Researcher: The target is a cupin domain-containing protein from Hyphomicrobiales: MEVGVWECTPGRFKAARETNSEICHIVSGRVSLHNSDGTSRDVGPGEMLVLPIGWRREWTIHEKTRKLYILHFMG

The starting antibody Fv is: VH: QVQLQQPGAELVMPGASVKLSCKASGYTYTNYYMHWVKQRPGEGLEWIGEIWSLDGDTNDNQKFKGKATLTVDKSSSTAYMQLSSLTSEDSAVYYCARQTYDEDTGSDIDYWGQGTSVTVSS VL: DIQMTQSPSSLSASLGGKVTITCKASQDVYKFLAWYQHKPGKGPRLLIHYTSTLEPGIPSRFSGSGSGRDYSFSISNLEPVDIATYYCLQLYRGLTFGAGTKLELK

In silico complex, binder last:
């Protein structure tokens, strides 16, 4: 299990939780998560994300974003 | 040194298909988008679509749906675009371009191939 | 789909002069806007990403600015090597290039 803080610059990328899961809290900034069906969800300060194993989505980082995260590793 | 290698030219018949390649070398990072871009003579740059290198998931410009099919071979670091049912409108230079993300510097399209010139004979 | 309107389509300017090119997006692109130089026989060259960040090795006489839907790009102290076609690119969702601006020296 790993706990930390991540800061990131605006941009976009795809990410996957293939062998781990993540719970994170957005401390500052703003992101969008894009689903495969074309819908999206904006996430901002005070909000929590749960990213289970098998989770796969595109992130768009709209402004410098800071998150507190917990990673749980399988095995 | 990062390079995206494309064949220089392809001469093809109307109605045929052609498969263009874009071989990446000089880097080991495997999480990127590969983009394909069309430029007809005297015209601007037109985005065809993108493919995510890790699982082959694509996002295509609707204008090119049914015309262009994007694939990737991770083991050879080569991206492909197949153009089908070729017409004179498909005669153009086709570029591949890599987009990456870095948490400190963000996203950009930092490397371009030199382009493949496709000529559809009349 | 996001459209990009780039102006002007061509420019003629003198050595040592300054030019400005603009791009307007059909919706907010959140500063995900880049500027490219394209010369015949070569792939496009990235000059500026995220509106105003110069790529390594790009001279400071190139600059960019903007926000929301409205973006601009400038070259000062024009040199003969700056003869090229310049494109903006939005990369917020998909990619959309501007139509390009051909730069010529008088």
């Amino acid at each position: 299990m790993e706990v930390g803080v991540w800061e990131c610059t605006p941009g976009r990328f795809k990410a996957a939780r293939e062998t781990n899961s993540e719970i994170c809290h957005i401390v500052s900034g703003r992101v969008s998560l894009h689903n495969s069906d074309g819908t999206s969800r904006d996430v901002g300060p005070g909000e929590m994300l749960v990213l289970p194993i098998g989770w796969r989505r595109e992130w768009t980082i709209h402004e410098k974003t800071r998150k507190l995260y917990i990673l749980h590793f399988m095995g | 040194q990062v390079q995206l290698q494309q064949p220089g030219a392809e001469l093809v018949m109307p109605g045929a298909s052609v498969k263009l390649s874009c071989k990446a070398s000089g880097y080991t990072y495997t999480n990127y988008y590969m983009h394909w871009v069309k430029q007809r003579p005297g015209e601007g740059l037109e985005w065809i679509g993108e493919i995510w290198s890790l699982d082959g998931d694509t996002n295509d410009n609707q204008k090119f749906k049914g015309k262009a099919t994007l694939t990737v071979d991770k083991s050879s670091s080569t991206a492909y675009m197949q153009l089908s049912s070729l017409t004179s409108e498909d005669s153009a230079v086709y570029y591949c371009a890599r987009q990456t993300y870095d948490e400190d510097t963000g996203s950009d399209i930092d490397y371009w191939g030199q382009g493949t010139s496709v000529t559809v004979s009349s | 789909d996001i459209q990009m309107t780039q102006s002007p389509s061509s420019l003629s300017a003198s050595l040592g002069g300054k030019v400005t090119i603009t791009c307007k997006a059909s919706q907010d692109v959140y500063k995900f806007l880049a500027w490219y130089q394209h010369k015949p026989g070569k792939g496009p060259r990235l000059l500026i990403h995220y509106t105003s960040t110069l790529e390594p090795g790009i001279p400071s006489r190139f600059s960019g600015s903007g926000s929301g839907r409205d973006y601009s790009f400038s070259i000062s102290n024009l040199e003969p090597v700056d003869i090229a076609t310049y494109y903006c690119l939005q990369l917020y969702r998909g990619l959309t290039f501007g139509a390009g601006t051909k730069l010529e020296l008088k």

Modeller: Every structure and binding outcome here is a computational prediction, not a measurement.

Researcher: Numbering sequentially along each chain, the first round puts alanine in place of VH Tyr101 and arginine in place of VH Ser107. What happens?

Modeller: The tyrosine packs against target Gly11 and Phe13 and hydrogen-bonds to Thr9's backbone; the serine touches target Gly11 and bonds to Arg12's backbone. Predicted binding is much weaker, with no reliable pose. Losing the ring or bringing positive charge near target Arg12 could be responsible.

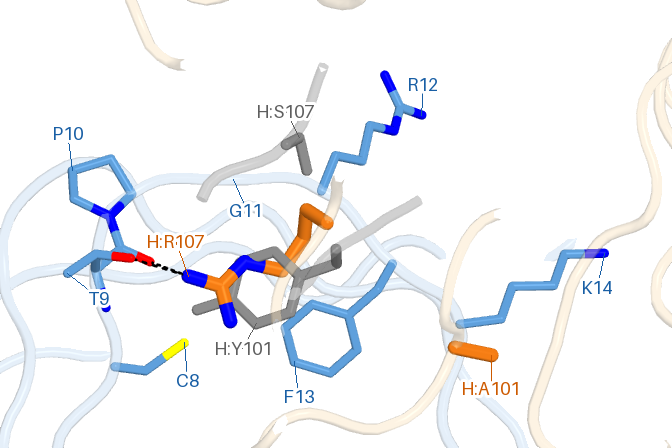
Alanine at VH 101 and arginine at VH 107 near target Thr9 to Phe13, with old side chains gray, new ones orange and target residues blue. In every panel, a dashed line is a polar contact in that particular model; the text counts only contacts that most of the models share.

Researcher: What about tryptophan in place of VH Tyr101 and methionine in place of VL Phe32?

Modeller: This replaces both the ring on target Phe13 and one against target Pro10, Gly11, Thr60 and His62. The pair is predicted to weaken binding. The new contacts are uncertain, but either site may need its original shape.

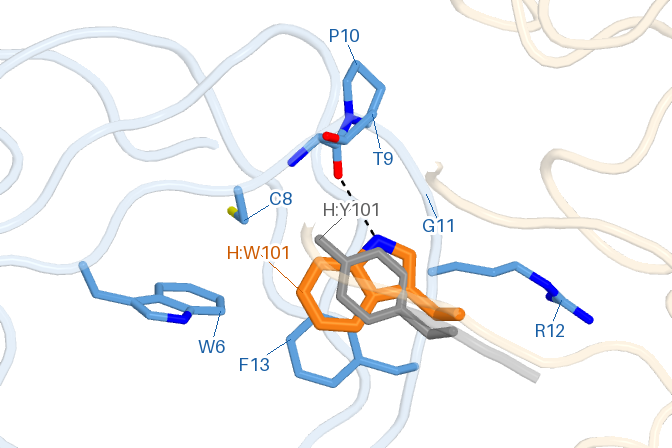
Tryptophan at VH 101 beside target Thr9, Gly11 and Phe13.

Researcher: And arginine in place of VH Glu50, glutamate in place of VH Gln99 and isoleucine in place of VL Leu91?

Modeller: All three meet target Arg12, through a salt bridge, a hydrogen bond and a glancing contact respectively. VH Glu50 also sits near the like-charged target Glu58. This variant is predicted to bind better and becomes the incumbent.

VH Arg50 now pairs with target Glu58, though it lies near Arg12. That target arginine gets a salt bridge from VH Glu99 and a hydrogen bond from VL Ile91's backbone. Satisfying both target charges probably outweighs some lost packing elsewhere, but no mutation can be credited alone.

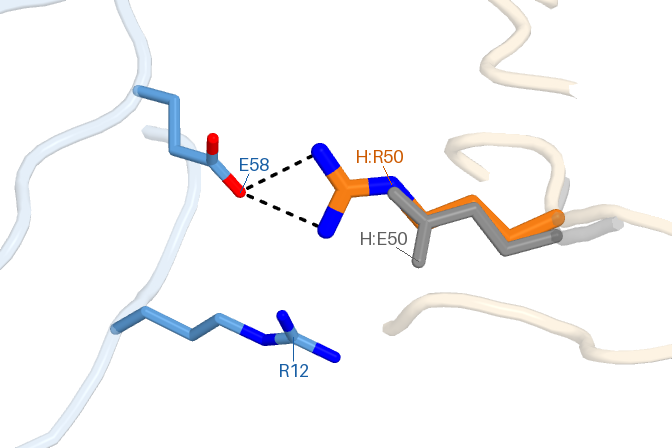
Arginine at VH 50 with target Arg12 and Glu58.

Researcher: How do leucine in place of VH Asn31 and glutamate in place of VH Asp55 fare?

Modeller: The asparagine hydrogen-bonds to target Lys14's backbone, while the aspartate only grazes target Lys14 and Arg56. Predicted binding is weaker. Leucine finds no lasting contact, and glutamate forms a salt bridge with target Arg56 but approaches Glu18. The lost bond or the repulsion may outweigh that bridge.

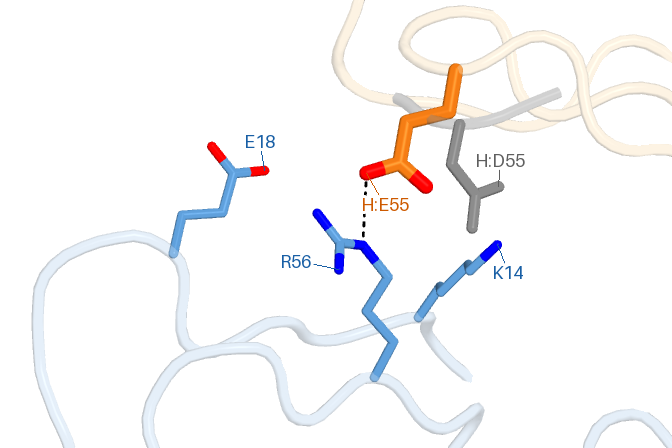
Glutamate at VH 55 among target Lys14, Glu18 and Arg56.

Researcher: What of asparagine in place of VL Tyr30 and leucine in place of VL Tyr50?

Modeller: The first tyrosine has no consistent contact; the second rests on target Pro10. These mutations are predicted to strengthen binding and join the incumbent. VL Asn30 hydrogen-bonds to target His62's backbone, while the leucine just brushes target Thr9 and Pro10.

Elsewhere, VL Tyr92 gains a hydrogen bond to target His62 and VH Asp55 a salt bridge to target Lys14, although VH Asn31 loses its bond. Better polar pairing around the histidine plausibly helps.

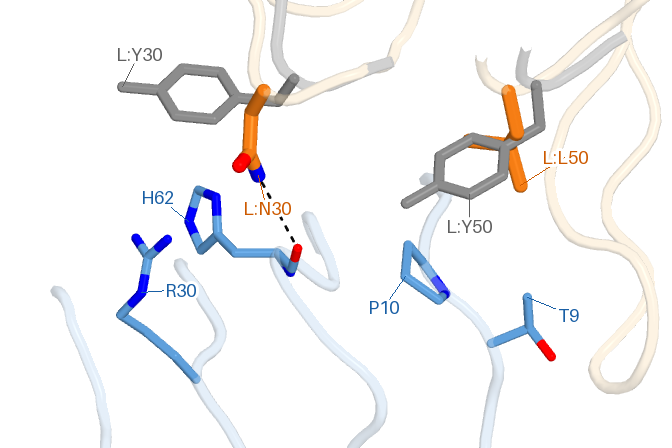
Asparagine at VL 30 and leucine at VL 50 with target Thr9, Pro10 and His62.

Researcher: Next, leucine in place of VH Asp104 and tyrosine in place of VH Gly106?

Modeller: The aspartate's backbone bonds to target Thr9, and the glycine lightly touches target Thr9 and Pro10. The pair is predicted to be very damaging, leaving no dependable pose. Glycine's small size and flexibility may matter in this loop, though the leucine could also contribute.

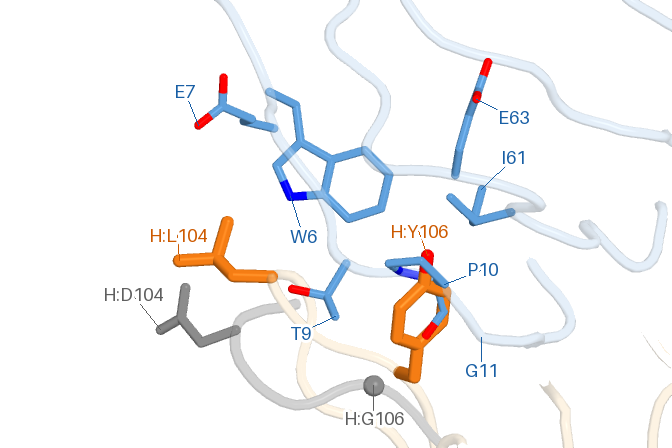
Leucine at VH 104 and tyrosine at VH 106, overlaid on the earlier pose near target Thr9 and Pro10.

Researcher: And alanine in place of VH Arg50, with tryptophan in place of VL Phe32?

Modeller: The arginine pairs with target Glu58; the phenylalanine covers target Pro10 and Gly11. This design is predicted to bind far worse and cannot be placed with confidence. Alanine cannot keep the salt bridge, and tryptophan may be too bulky.

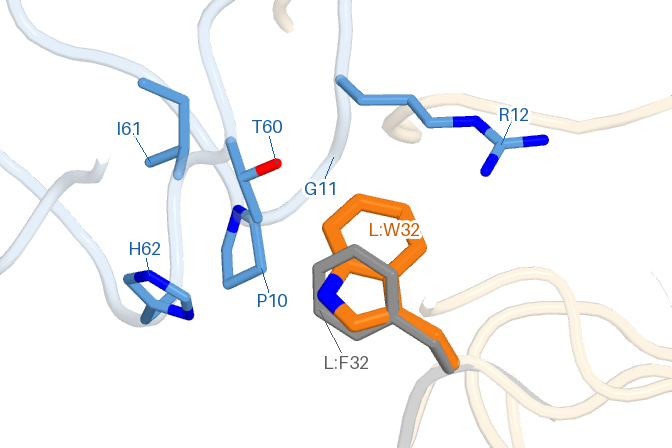
Tryptophan at VL 32, overlaid on the earlier pose near target Pro10, Gly11 and His62.

Researcher: What follows from arginine in place of VH Ser107 and aspartate in place of VL Tyr92?

Modeller: The serine bonds to target Arg12's backbone, and the tyrosine both touches and hydrogen-bonds to target His62. Predicted binding is far weaker, with the pose unresolved. Arginine may crowd a small site, while aspartate cannot supply a ring's packing.

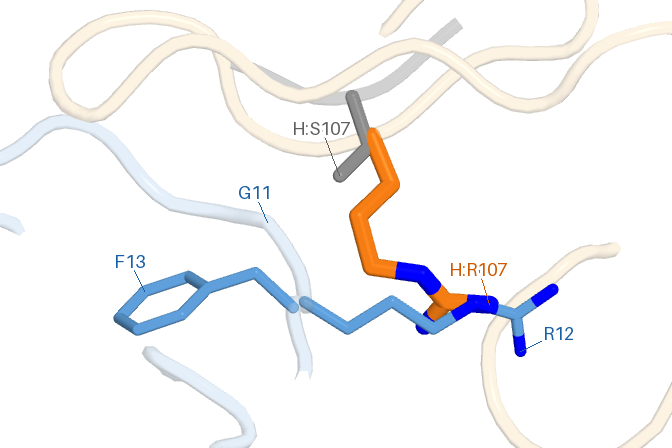
Arginine at VH 107, overlaid on the earlier pose beside target Gly11, Arg12 and Phe13.

Researcher: How about histidine in place of VH Tyr101 and isoleucine in place of VL Leu50?

Modeller: The tyrosine lies along target Gly11 to Phe13 and bonds to Thr9; the leucine skims target Thr9 and Pro10. The mutations are predicted to weaken binding greatly. No clear pose emerges, but the leucine's slight contact makes losing the tyrosine the likelier cause.

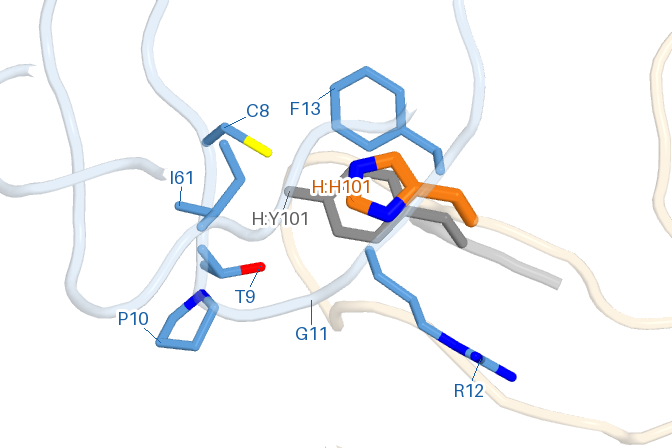
Histidine at VH 101 beside target Thr9 to Phe13.

Researcher: And glutamine in place of VH Glu99, with phenylalanine in place of VH Tyr101?

Modeller: The glutamate's charge pairs with target Arg12, and the tyrosine bonds to target Thr9's backbone. Predicted binding is much weaker. Phenylalanine packs against target Cys8, Gly11 and Phe13 but lacks the bonding hydroxyl, and glutamine hardly reaches target Arg12. Backbone bonds from VH Asp104 and VL Ile91 also disappear. Similar shapes apparently cannot replace these polar anchors together.

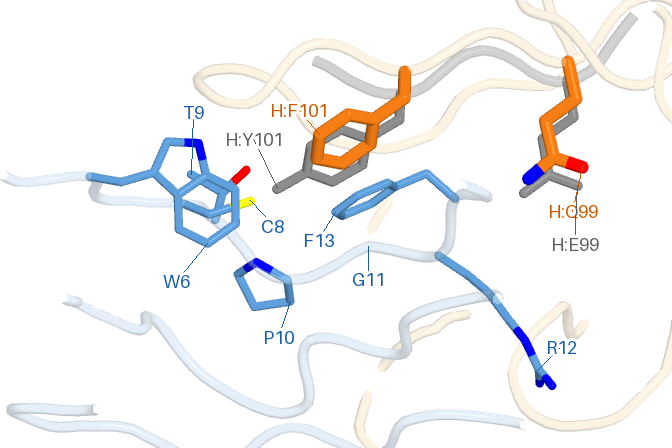
Glutamine at VH 99 and phenylalanine at VH 101 with target Thr9, Arg12 and Phe13.

Researcher: What about alanine in place of VH Tyr101 and glutamine in place of VH Asp104?

Modeller: Both original residues hydrogen-bond to target Thr9, the aspartate through its backbone. The variant is predicted to bind much worse and has no trustworthy pose. Glutamine could retain a backbone bond, so suspicion falls on the missing tyrosine.

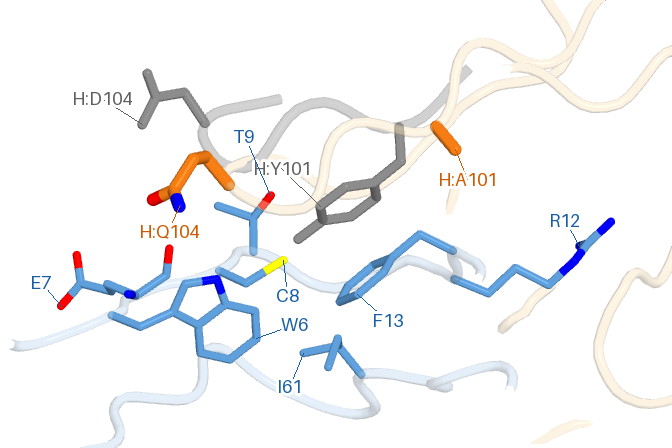
Alanine at VH 101 and glutamine at VH 104 near target Trp6, Thr9 and Phe13.

Researcher: Now glutamine in place of VH Arg50, arginine in place of VH Glu103 and tryptophan in place of VL Phe32?

Modeller: The glutamate packs against target Trp6 and Cys8 and hydrogen-bonds to Trp6 and Thr9. The other two engage target Glu58, Pro10 and Gly11. The combination is predicted to be severely damaging. Without a settled pose, charge reversal, a lost salt bridge and added bulk all remain possible causes.

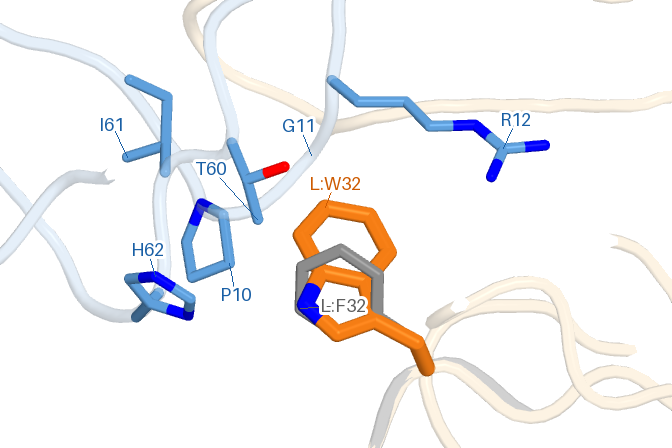
Tryptophan at VL 32, overlaid on the earlier pose with target Pro10, Gly11 and Thr60.

Researcher: And asparagine in place of VH Tyr101, with histidine in place of VL Tyr92?

Modeller: The first tyrosine holds target Thr9 and Gly11 to Phe13, the second target His62. Predicted binding is far weaker, and the geometry is uncertain. Smaller polar residues probably cannot reproduce their combined packing and hydrogen bonding.

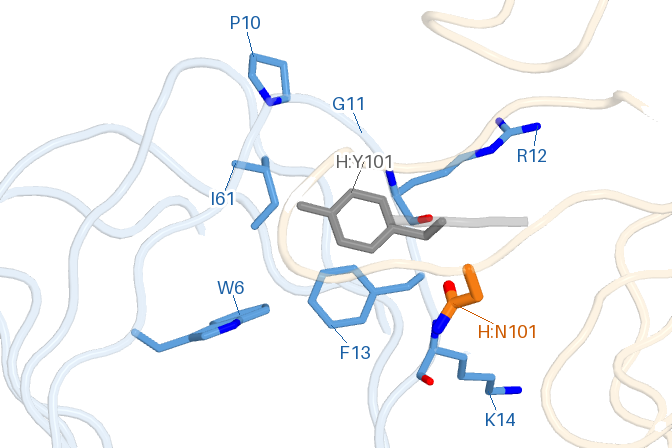
Asparagine at VH 101, overlaid on the earlier pose near target Gly11 to Phe13.

Researcher: What of leucine in place of VH Glu99, phenylalanine in place of VH Tyr101 and aspartate in place of VH Ser107?

Modeller: All three contact target Arg12, by salt bridge, packing and a bond to its backbone respectively. This set is predicted to weaken binding sharply, yielding no credible pose. Removing the charge and both hydroxyls probably dismantles the central polar network.

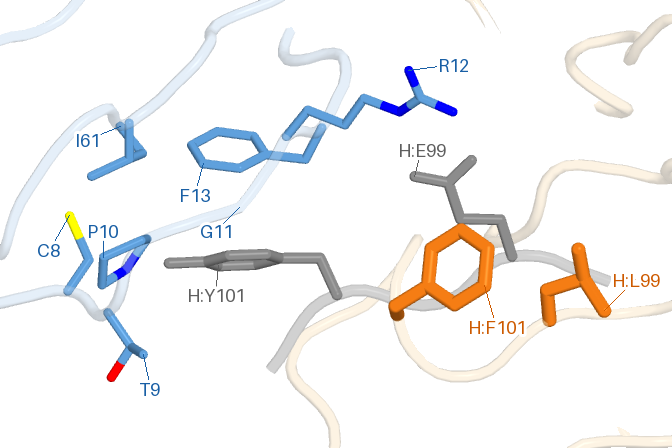
Leucine at VH 99 and phenylalanine at VH 101, overlaid on the earlier pose near target Thr9, Arg12 and Phe13.

Researcher: How about lysine in place of VH Asp104 and alanine in place of VL Leu95?

Modeller: The aspartate's backbone bonds to target Thr9, while the leucine only grazes target Arg12. The pair is predicted to be advantageous and is kept. Lysine preserves the backbone bond, and alanine makes no stable contact.

VH Asn31 and VH Tyr33 gain bonds to target Lys14's backbone, and the tyrosine now touches target Phe13, while VH Asp55 loses its bridge to target Lys14. The mutated residues' own contacts do not explain the gain.

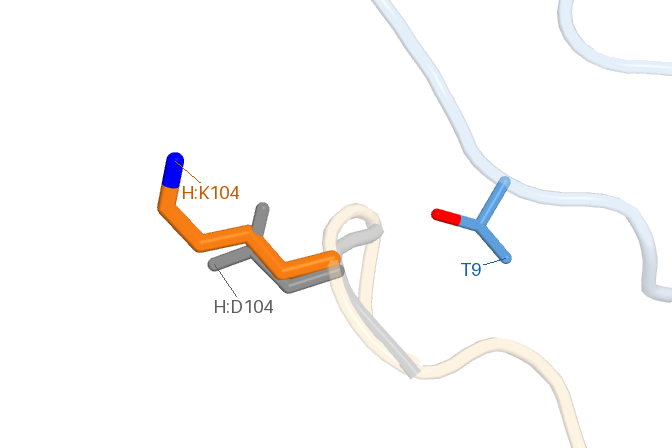
Lysine at VH 104 beside target Thr9.

Researcher: Which design is best overall?

Modeller: This incumbent, which carries VH Arg50, Glu99 and Lys104 with VL Asn30, Leu50, Ile91 and Ala95. It is predicted to bind far better than the start, with moderate confidence in its interface: VH: QVQLQQPGAELVMPGASVKLSCKASGYTYTNYYMHWVKQRPGEGLEWIGRIWSLDGDTNDNQKFKGKATLTVDKSSSTAYMQLSSLTSEDSAVYYCARETYDEKTGSDIDYWGQGTSVTVSS VL: DIQMTQSPSSLSASLGGKVTITCKASQDVNKFLAWYQHKPGKGPRLLIHLTSTLEPGIPSRFSGSGSGRDYSFSISNLEPVDIATYYCLQIYRGATFGAGTKLELK

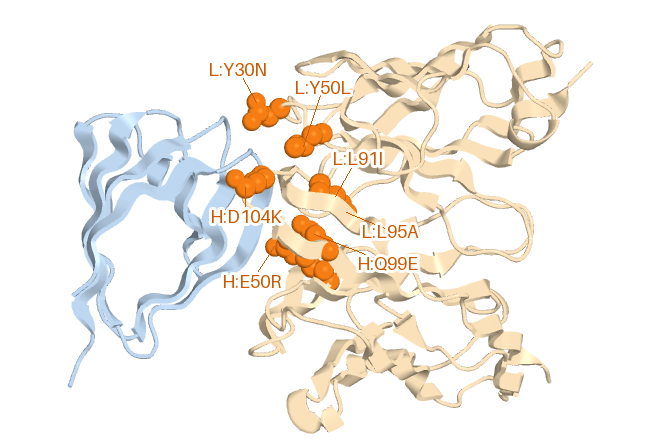
The final complex, with the target pale blue, the binder pale orange and side chains that differ from the start as orange spheres.

Researcher: So what does this target want from a binder?

Modeller: The predictions favor a close fit along target Trp6 to Lys14, using the ring and hydroxyl of VH Tyr101, the hydrogen bonds of VH Glu103, and small residues at VH 106 and 107. They also favor matched charges: VH Glu99 for target Arg12, VH Arg50 for target Glu58, and aspartates at VH 55 and 57 for target Arg56 and Lys14. The rings of VH Tyr33 and Trp52 pack against that lysine. VL Phe32 suits target Pro10 and Gly11, while VL Asn30 and Tyr92 give target His62 hydrogen-bond partners.

Because mutations always come in groups, these preferences are inferences. VH 104 bonds through its backbone and can take either charge. The predictions argue against replacing VH Tyr101, VL Phe32 or VL Tyr92, enlarging VH Gly106 or Ser107, or breaking the salt bridges to target Arg12 and Glu58.